# Side-chain swaps in an antibody against a DNA ligase BRCT domain

The target is the BRCT domain of DNA ligase from Baumannia cicadellinicola subsp. Homalodisca coagulata. The site spans helical surfaces bearing both acidic and hydrophobic residues, along with loops near the domain's two ends.

Target sequence: EKNNYFSGKNIVFTGTLAFLSREEAIDMLIALGARIRSSVSSKIDLLIAGKNTGFKLTKAKQLQIKIIEEAEFYQILGIR

The binder is an antibody Fv, which starts as: VH: QVQLVQSGAEVKKPGASVKVSCKASGYTFTSYFINWVRQAPGQGLEWMGWIFPKSGVTDYAQKVQGRVTMTADTSTSTAYMDLRSLRSDDTAVYYCARNNPYVSPYTMAVWGQGTTVTVSS VL: DIVMTQTPLSLSVTPGQPASISCKSSQSLLQLGGETRLYWYLQKPGQPPQLLIYEVSNRASGVPDRFSGSGSGTDFTLKISRVEAEDVGIYYCMQGVRSPPTFGQGTKVEIK

Predicted starting complex, target first:
């Protein structure tokens, strides 16, 4: 019954990732049971922020959505 | 019945290359990480790397970085590990292992039977 | 790399008696996401490794309840409450917190 950190979460990306492409990261998260969303809303559990972010980051802060940066994302995956 | 079936034993000379295959069945091949782990005679386990077949993204152990290429053929559900510039200390049994997706990429829940690679003059 | 140190490296056990294997890591295995990524594998003679315990204390499918794992931070233990002949082999702990995942040296368990 125990799930990984990403399983069952609604996740949004913002900005550009340095190591993985966004598509590569999305495919891995879907394989781990996450749901990927295109926009920030109150339903979002987690925002993953790369470089050169925009209004999604501002909106996530306003909604008090958990934000992790690319380095934290890799550490939680255990791949870097 | 999830299964990983590996290619047969290989005998190689120093400087040659070896390509080990790992044929997957019983699950959606593209949705799981494949790790490669080796074990020298009488010794412990050493992780070599993983591949995520859907994207082809890999991560390699530093010790073999530059000499290893891991690939996946999604049409045949087969992962490959190609190790080049072989040395005698590459003599080992090579295993492929699939993760448990709801735990972590490194939760090696299903293992192939192993492929013995012997490197000698 | 995170170093995993197992003790003892060899263990000879009278059938039906308990066995305990220690695994210590050079760094905490607590993941930023709250998981502790410590695993135990058994490699029986002539077989590939098999997963016994994941995330410290969760038994993999089909693993008998005489196997239990415990610990936190850097100190972990695998216990076998009553060793049986089929438990013979080499036990490895492994961390999955960061790349590269690393294994302990192994603990060989034999029946006396």
């Amino acid at each position: 019954e125990k799930n990984n950190y990403f399983s069952g979460k609604n996740i949004v990306f913002t900005g550009t990732l340095a190591f993985l492409s966004r598509e590569e990261a999305i495919d891995m998260l879907i394989a781990l049971g996450a749901r990927i969303r295109s926009s920030v809303s109150s339903k979002i559990d987690l925002l993953i922020a790369g470089k050169n972010t925009g209004f999604k980051l501002t909106k996530a802060k306003q909604l008090q959505i958990k934000i992790i940066e690319e380095a934290e994302f890799y550490q939680i995956l255990g791949i870097r | 019945q999830v299964q990983l079936v590996q290619s047969g034993a290989e005998v190689k000379k120093p400087g040659a290359s070896v390509k080990v295959s790992c044929k997957a069945s019983g699950y959606t091949f593209t949705s799981y990480f494949i790790n490669w782990v080796r074990q020298a005679p009488g010794q412990g386990l050493e992780w070599m790397g993983w591949i995520f077949p859907k994207s082809g993204v890999t991560d390699y152990a530093q010790k073999v970085q530059g000499r290893v290429t891991m690939t996946a053929d999604t049409s045949t559900s087969t992962a490959y590990m190609d190790l080049r510039s072989l040395r005698s200390d590459d003599t080992a049994v090579y295993y492929c292992a699939r993760n448990n997706p709801y735990v972590s990429p490194y939760t090696m829940a299903v293992w192939g039977q192993g492929t013995t690679v012997t490197v000698s003059s | 790399d995170i170093v995993m140190t197992q003790t003892p490296l060899s263990l000879s056990v009278t059938p039906g008696q308990p066995a305990s294997i220690s695994c210590k890591s050079s760094q905490s295995l607590l993941q930023l996401g709250g998981e502790t990524r410590l695993y135990w594998y058994l490699q029986k003679p002539g077989q590939p490794p098999q997963l016994l315990i994941y995330e410290v204390s969760n038994r993999a499918s089909g693993v008998p309840d005489r196997f239990s794992g415990s610990g936190s931070g850097t100190d972990f233990t695998l216990k076998i409450s009553r060793v049986e002949a089929e438990d013979v082999g080499i036990y490895y702990c492994m961390q999955g917190v960061r790349s590269p995942p690393t294994f302990g040296q192994g603990t060989k368990v034999e029946i006396k």

All structures and binding outcomes here come from computation, and none is measured. Binder residues carry H: for the heavy chain or L: for the light chain, while target residues have no prefix. Numbering is sequential along each chain. Each step alters the parent sequence, meaning the best design so far.

## Step 1: S to G at position H:31

How does this swap affect binding strength? Predicted binding strength decreases.

H:S31, in CDR-H1, only grazes the target's A31. Glycine may loosen the loop, but the variant's position on the target is too uncertain to show a cause. Serine stays.

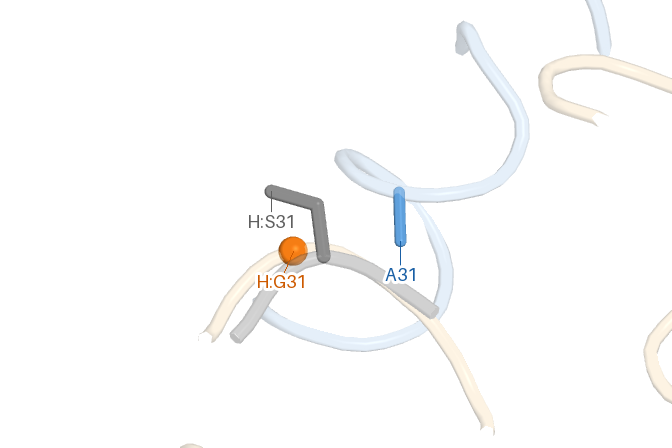
S to G at position H:31 beside target A31, with the old side chain gray, the new one orange and target residues blue. Only one of the repeated predictions is pictured each time, with dashes for its possible hydrogen bonds; only those that persist from model to model count as bonds in the text.

## Step 2: Q to N at position L:31 and G to A at position L:96

Is this variant at least as good as the parent sequence? Yes, it is predicted to surpass it by far.

In CDR-L1, the shorter amide of L:N31 moves its hydrogen bond from the backbone of Q75 to that of I76 and still rests against I76. In CDR-L3, L:A96 brushes G78, where glycine has no lasting contact. L:L32 gains a backbone hydrogen bond to Q75 and H:Y106 meets I79, while H:S55 leaves E24.

The light chain may sit more snugly on this helix, though neither swap can be credited alone. Both carry forward.

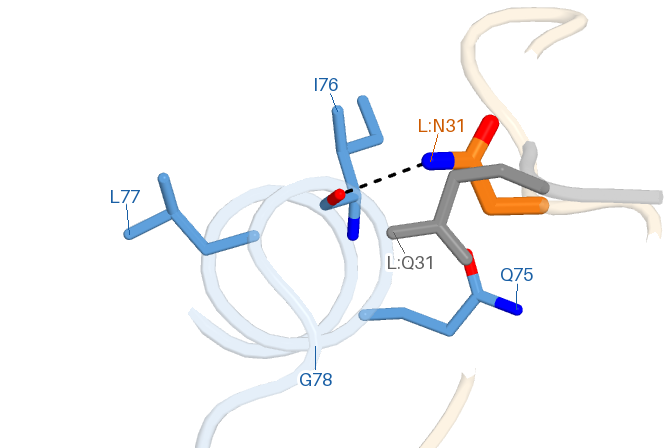
Q to N at position L:31, with target Q75, I76, L77 and G78.

## Step 3: S to Q at position H:31 and R to Y at position L:98

Do these swaps leave binding intact? No, they severely impair predicted binding.

H:Q31 grazes A31 as serine does, and L:Y98 trades arginine's faint contact with G78 for one with Q75. Elsewhere, packing is lost between H:Y106 and I79 and between L:N31 and I76. The harm may be indirect, and neither swap is kept.

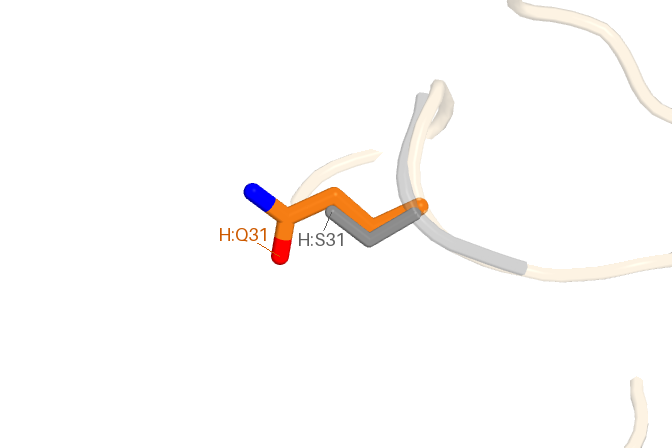
S to Q at position H:31, with no target residue near enough to draw.

## Step 4: F to Y at position H:33

What does this swap do to binding strength? Modelled binding strength drops sharply.

H:F33 lies against M28. Tyrosine keeps that contact and adds a hydrogen bond to the M28 backbone, but H:V57 loses M28 and H:Y106 loses I79. Fitting a hydroxyl into this hydrophobic patch may cost more than the bond returns. Phenylalanine stays.

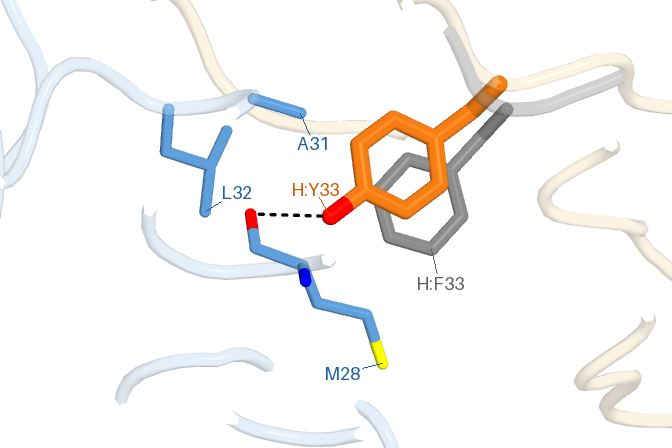
F to Y at position H:33, with target M28, A31 and L32.

## Step 5: E to T at position L:35 and A to G at position L:96

Does this variant clear the bar set by the parent sequence? No, it is predicted to fall far short.

L:E35 rests against N4 and Y5 and hydrogen-bonds to the Y5 backbone, whereas the shorter threonine holds no stable contact. Glycine at L:96 still brushes G78. Among other shifts, L:L32 loses its bond to Q75 and its packing against I76. Losing glutamate's reach is a plausible cause, but the two effects cannot be separated. Both swaps are dropped.

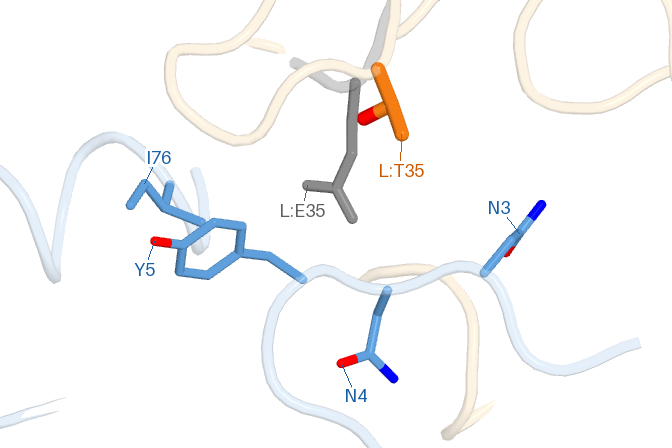
E to T at position L:35, with target N3, N4, Y5 and I76.

## Step 6: F to W at position H:52

Does binding survive this swap? Yes, predicted binding is essentially untouched.

H:F52, in CDR-H2, covers D27, M28 and A31, and tryptophan keeps the first two. H:W50 picks up F19 and H:S55 bonds to E24, but H:W50 and H:V57 leave M28, and L:N31 loses its I76 packing. Gains and losses appear to cancel, and the parent sequence stands.

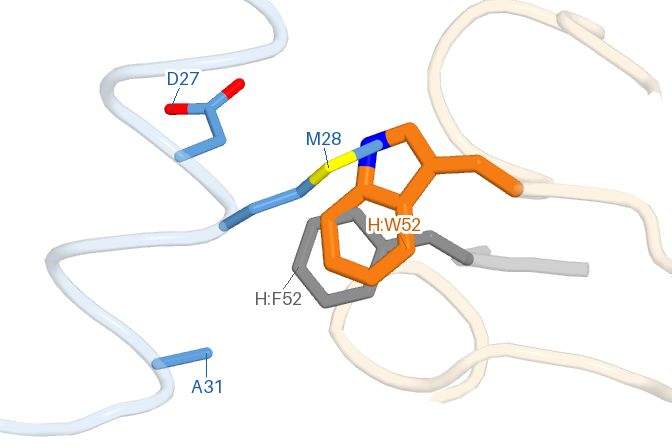
F to W at position H:52, with target D27, M28 and A31.

## Step 7: A to T at position L:96

What is this swap's impact on binding strength? Computed binding strength decreases.

Both residues only skim G78, and L:S99 gains contact with I79, so the contacts do not explain the decline. A branched side chain may fit this loop less well. Alanine stays.

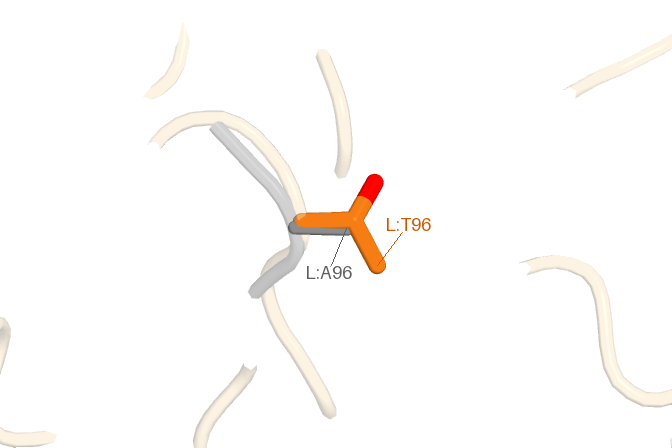
A to T at position L:96, with no target residue near enough to draw.

## Step 8: Y to S at position H:106 and L to V at position L:32

Does this variant measure up to the parent sequence? No, its predicted binding falls short.

H:Y106, in CDR-H3, lies against G78 and I79 and hydrogen-bonds to the G78 backbone. Serine merely grazes L77 and G78. L:V32 retains leucine's contacts with E72, Q75 and I76, but neighbouring L:N31 loses its hold on I76. Either the missing ring or the disturbed light-chain loop could be responsible. Neither swap is kept.

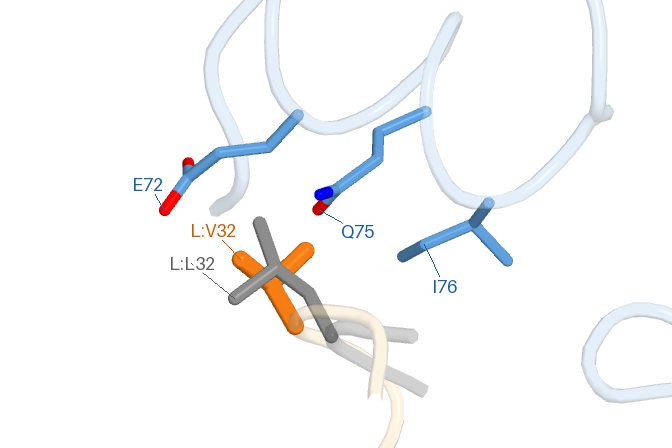
L to V at position L:32, with target E72, Q75 and I76.

## Step 9: Y to K at position H:102

Does this swap leave binding intact? Yes, and it improves predicted binding.

Tyrosine and lysine make the same backbone hydrogen bonds to N4, while the ring's packing against the target's L32 and G33 disappears. No new contact explains the gain, though flexible, charged lysine may suit the polar surroundings better. H:K102 joins the parent sequence.

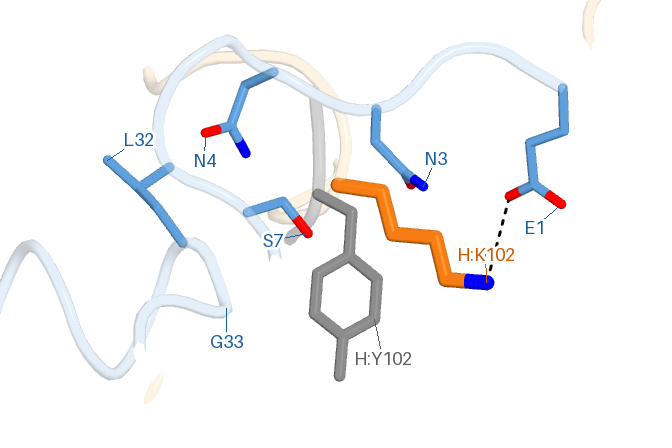
Y to K at position H:102, with target E1, N3, N4, S7, L32 and G33.

## Step 10: A to Y at position L:96

How does binding strength respond to this swap? It is predicted to fall steeply.

Like alanine, tyrosine hardly reaches G78, yet the CDR-H3 contacts change. H:P101 and H:K102 lose their hydrogen bonds to N4, while H:P105 and H:Y106 find new contacts. Together with the threonine result, this suggests limited room at L:96. Alanine stays.

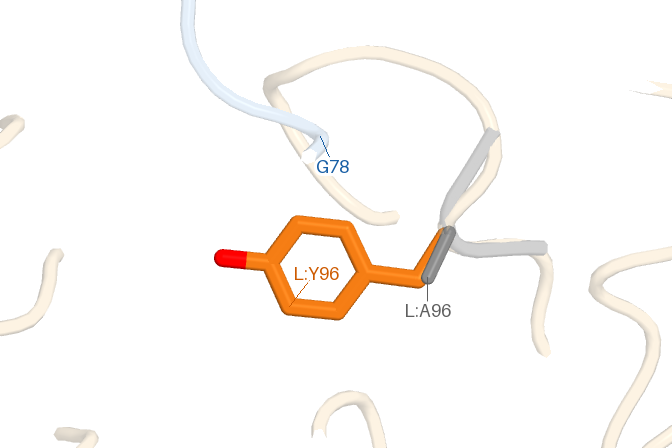
A to Y at position L:96, with target G78.

## Step 11: F to L at position H:33

Is this variant a match for the parent sequence? No, its modelled binding is far weaker.

Leucine still meets M28, but H:W50 and H:V57 lose that residue and H:F52 loses A31. New contacts with E24, A31 and I79 apparently do not compensate. Since tyrosine also fares badly, a plain phenyl ring seems to organize this cluster, and it stays.

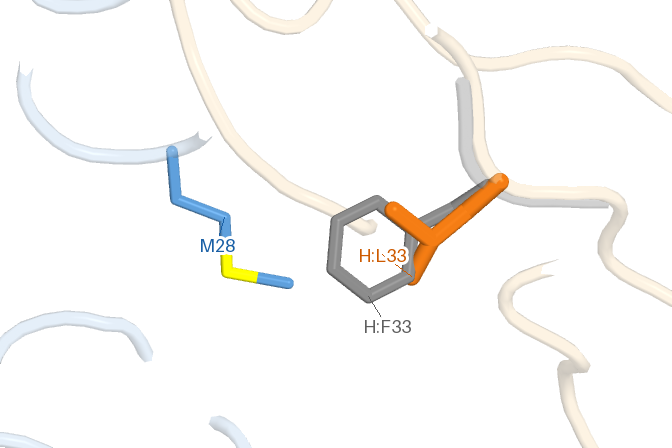
F to L at position H:33 beside target M28, with the old binder overlaid on the new pose.

## Step 12: S to R at position L:99

Is binding preserved after this swap? Yes, it is expected to stay about the same.

Both side chains lie against R80, and H:D59 gains a hydrogen bond to the R80 backbone. The end of the target chain may leave room for either size. The parent sequence keeps serine.

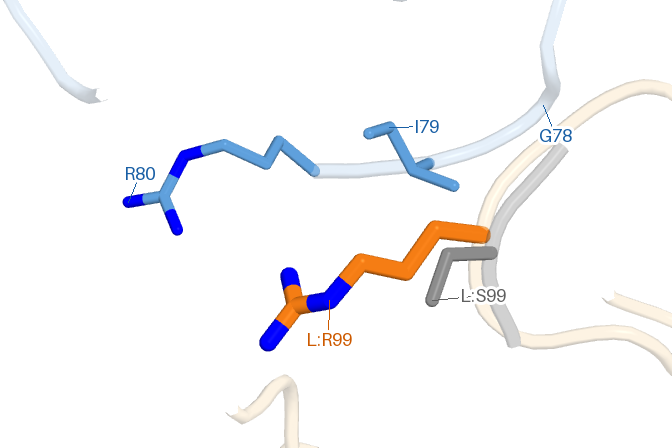
S to R at position L:99, with target G78, I79 and R80.

## Step 13: P to I at position H:105

What effect does this swap have on binding strength? Predicted binding strength increases.

Proline lightly touches the target's L32, L77 and I79, and isoleucine also brushes M28. H:P101 settles against target L32, although H:V57 loses M28 and H:Y106 loses I79. Isoleucine may suit this hydrophobic surface better, or removing proline may relax the loop. H:I105 carries forward.

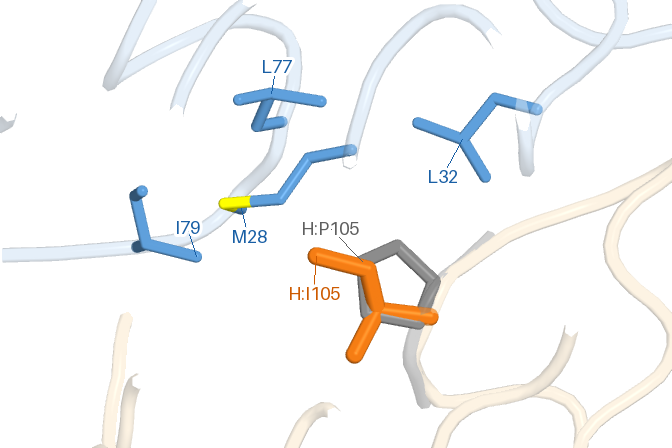
P to I at position H:105, with target M28, L32, L77 and I79.

## Step 14: E to Y at position L:35

Does this variant reach the standard of the parent sequence? No, it is predicted to fall far below it.

Tyrosine keeps contact with N4 and Y5 and adds N3, but lacks glutamate's bond to the Y5 backbone. H:K102, L:L32 and L:R37 each lose a hydrogen bond too. As with threonine, the likely problem is the missing carboxylate, a good partner for backbone amides. Glutamate stays.

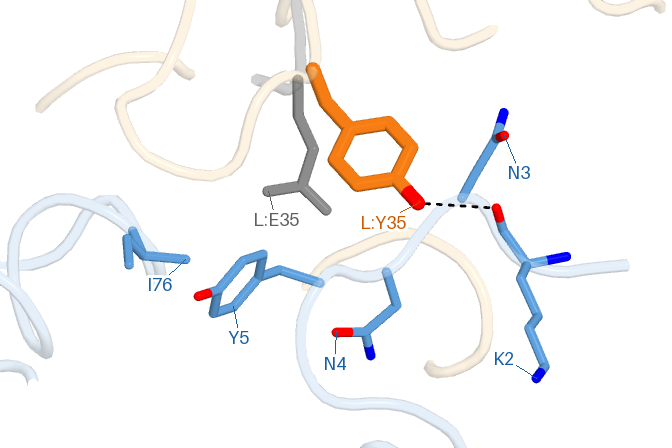
E to Y at position L:35, with target K2, N3, N4, Y5 and I76.

## Step 15: G to A at position L:34 and V to Y at position L:97

Does binding hold up under these swaps? No, computed binding is badly impaired.

Neither residue at L:34 has a lasting target contact. Valine at L:97 skims Q75 and G78, and tyrosine only Q75. L:E35 gains a salt bridge with K2, but L:N31 and L:L32 lose their bonds to I76 and Q75, and L:L32 leaves E72. Either swap might displace CDR-L1, and both are dropped.

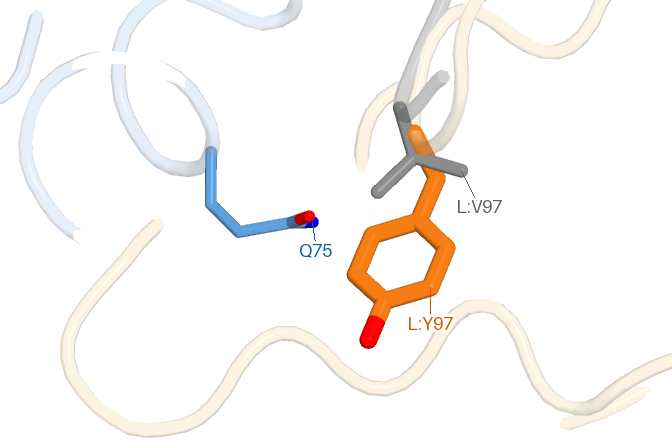
V to Y at position L:97, with target Q75.

## The resulting design and what the target wants

The best design is the one from step 13, carrying L:N31, L:A96, H:K102 and H:I105. It is predicted to bind far better than the start, and its interface is modelled with confidence.

Final sequence: VH: QVQLVQSGAEVKKPGASVKVSCKASGYTFTSYFINWVRQAPGQGLEWMGWIFPKSGVTDYAQKVQGRVTMTADTSTSTAYMDLRSLRSDDTAVYYCARNNPKVSIYTMAVWGQGTTVTVSS VL: DIVMTQTPLSLSVTPGQPASISCKSSQSLLNLGGETRLYWYLQKPGQPPQLLIYEVSNRASGVPDRFSGSGSGTDFTLKISRVEAEDVGIYYCMQAVRSPPTFGQGTKVEIK

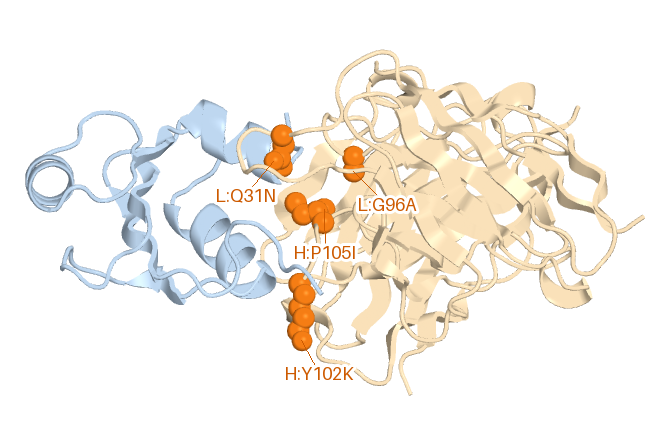
The whole final complex, with the target pale blue, the binder pale orange and side chains that differ from the start as orange spheres.

Around the target's M28, the predictions favor phenylalanine at H:33, an aromatic ring at H:52 and isoleucine over proline at H:105, with H:K54 forming a salt bridge to D27. At N4 and Y5, they favor backbone hydrogen bonds from H:P101 and H:K102, lysine over tyrosine at H:102, and glutamate at L:35.

From E72 to I79, the favored arrangement has hydrophobic packing from L:L32 and H:W50, with L:N31, L:R37 and H:Y106 bonding to the target's backbone. A small alanine suits L:96, while L:99 accepts serine or arginine.

The predictions argue against tyrosine or leucine at H:33, larger residues at L:96, and swaps that add contacts at the expense of the hydrogen bonds to N4, Y5, Q75 and I76.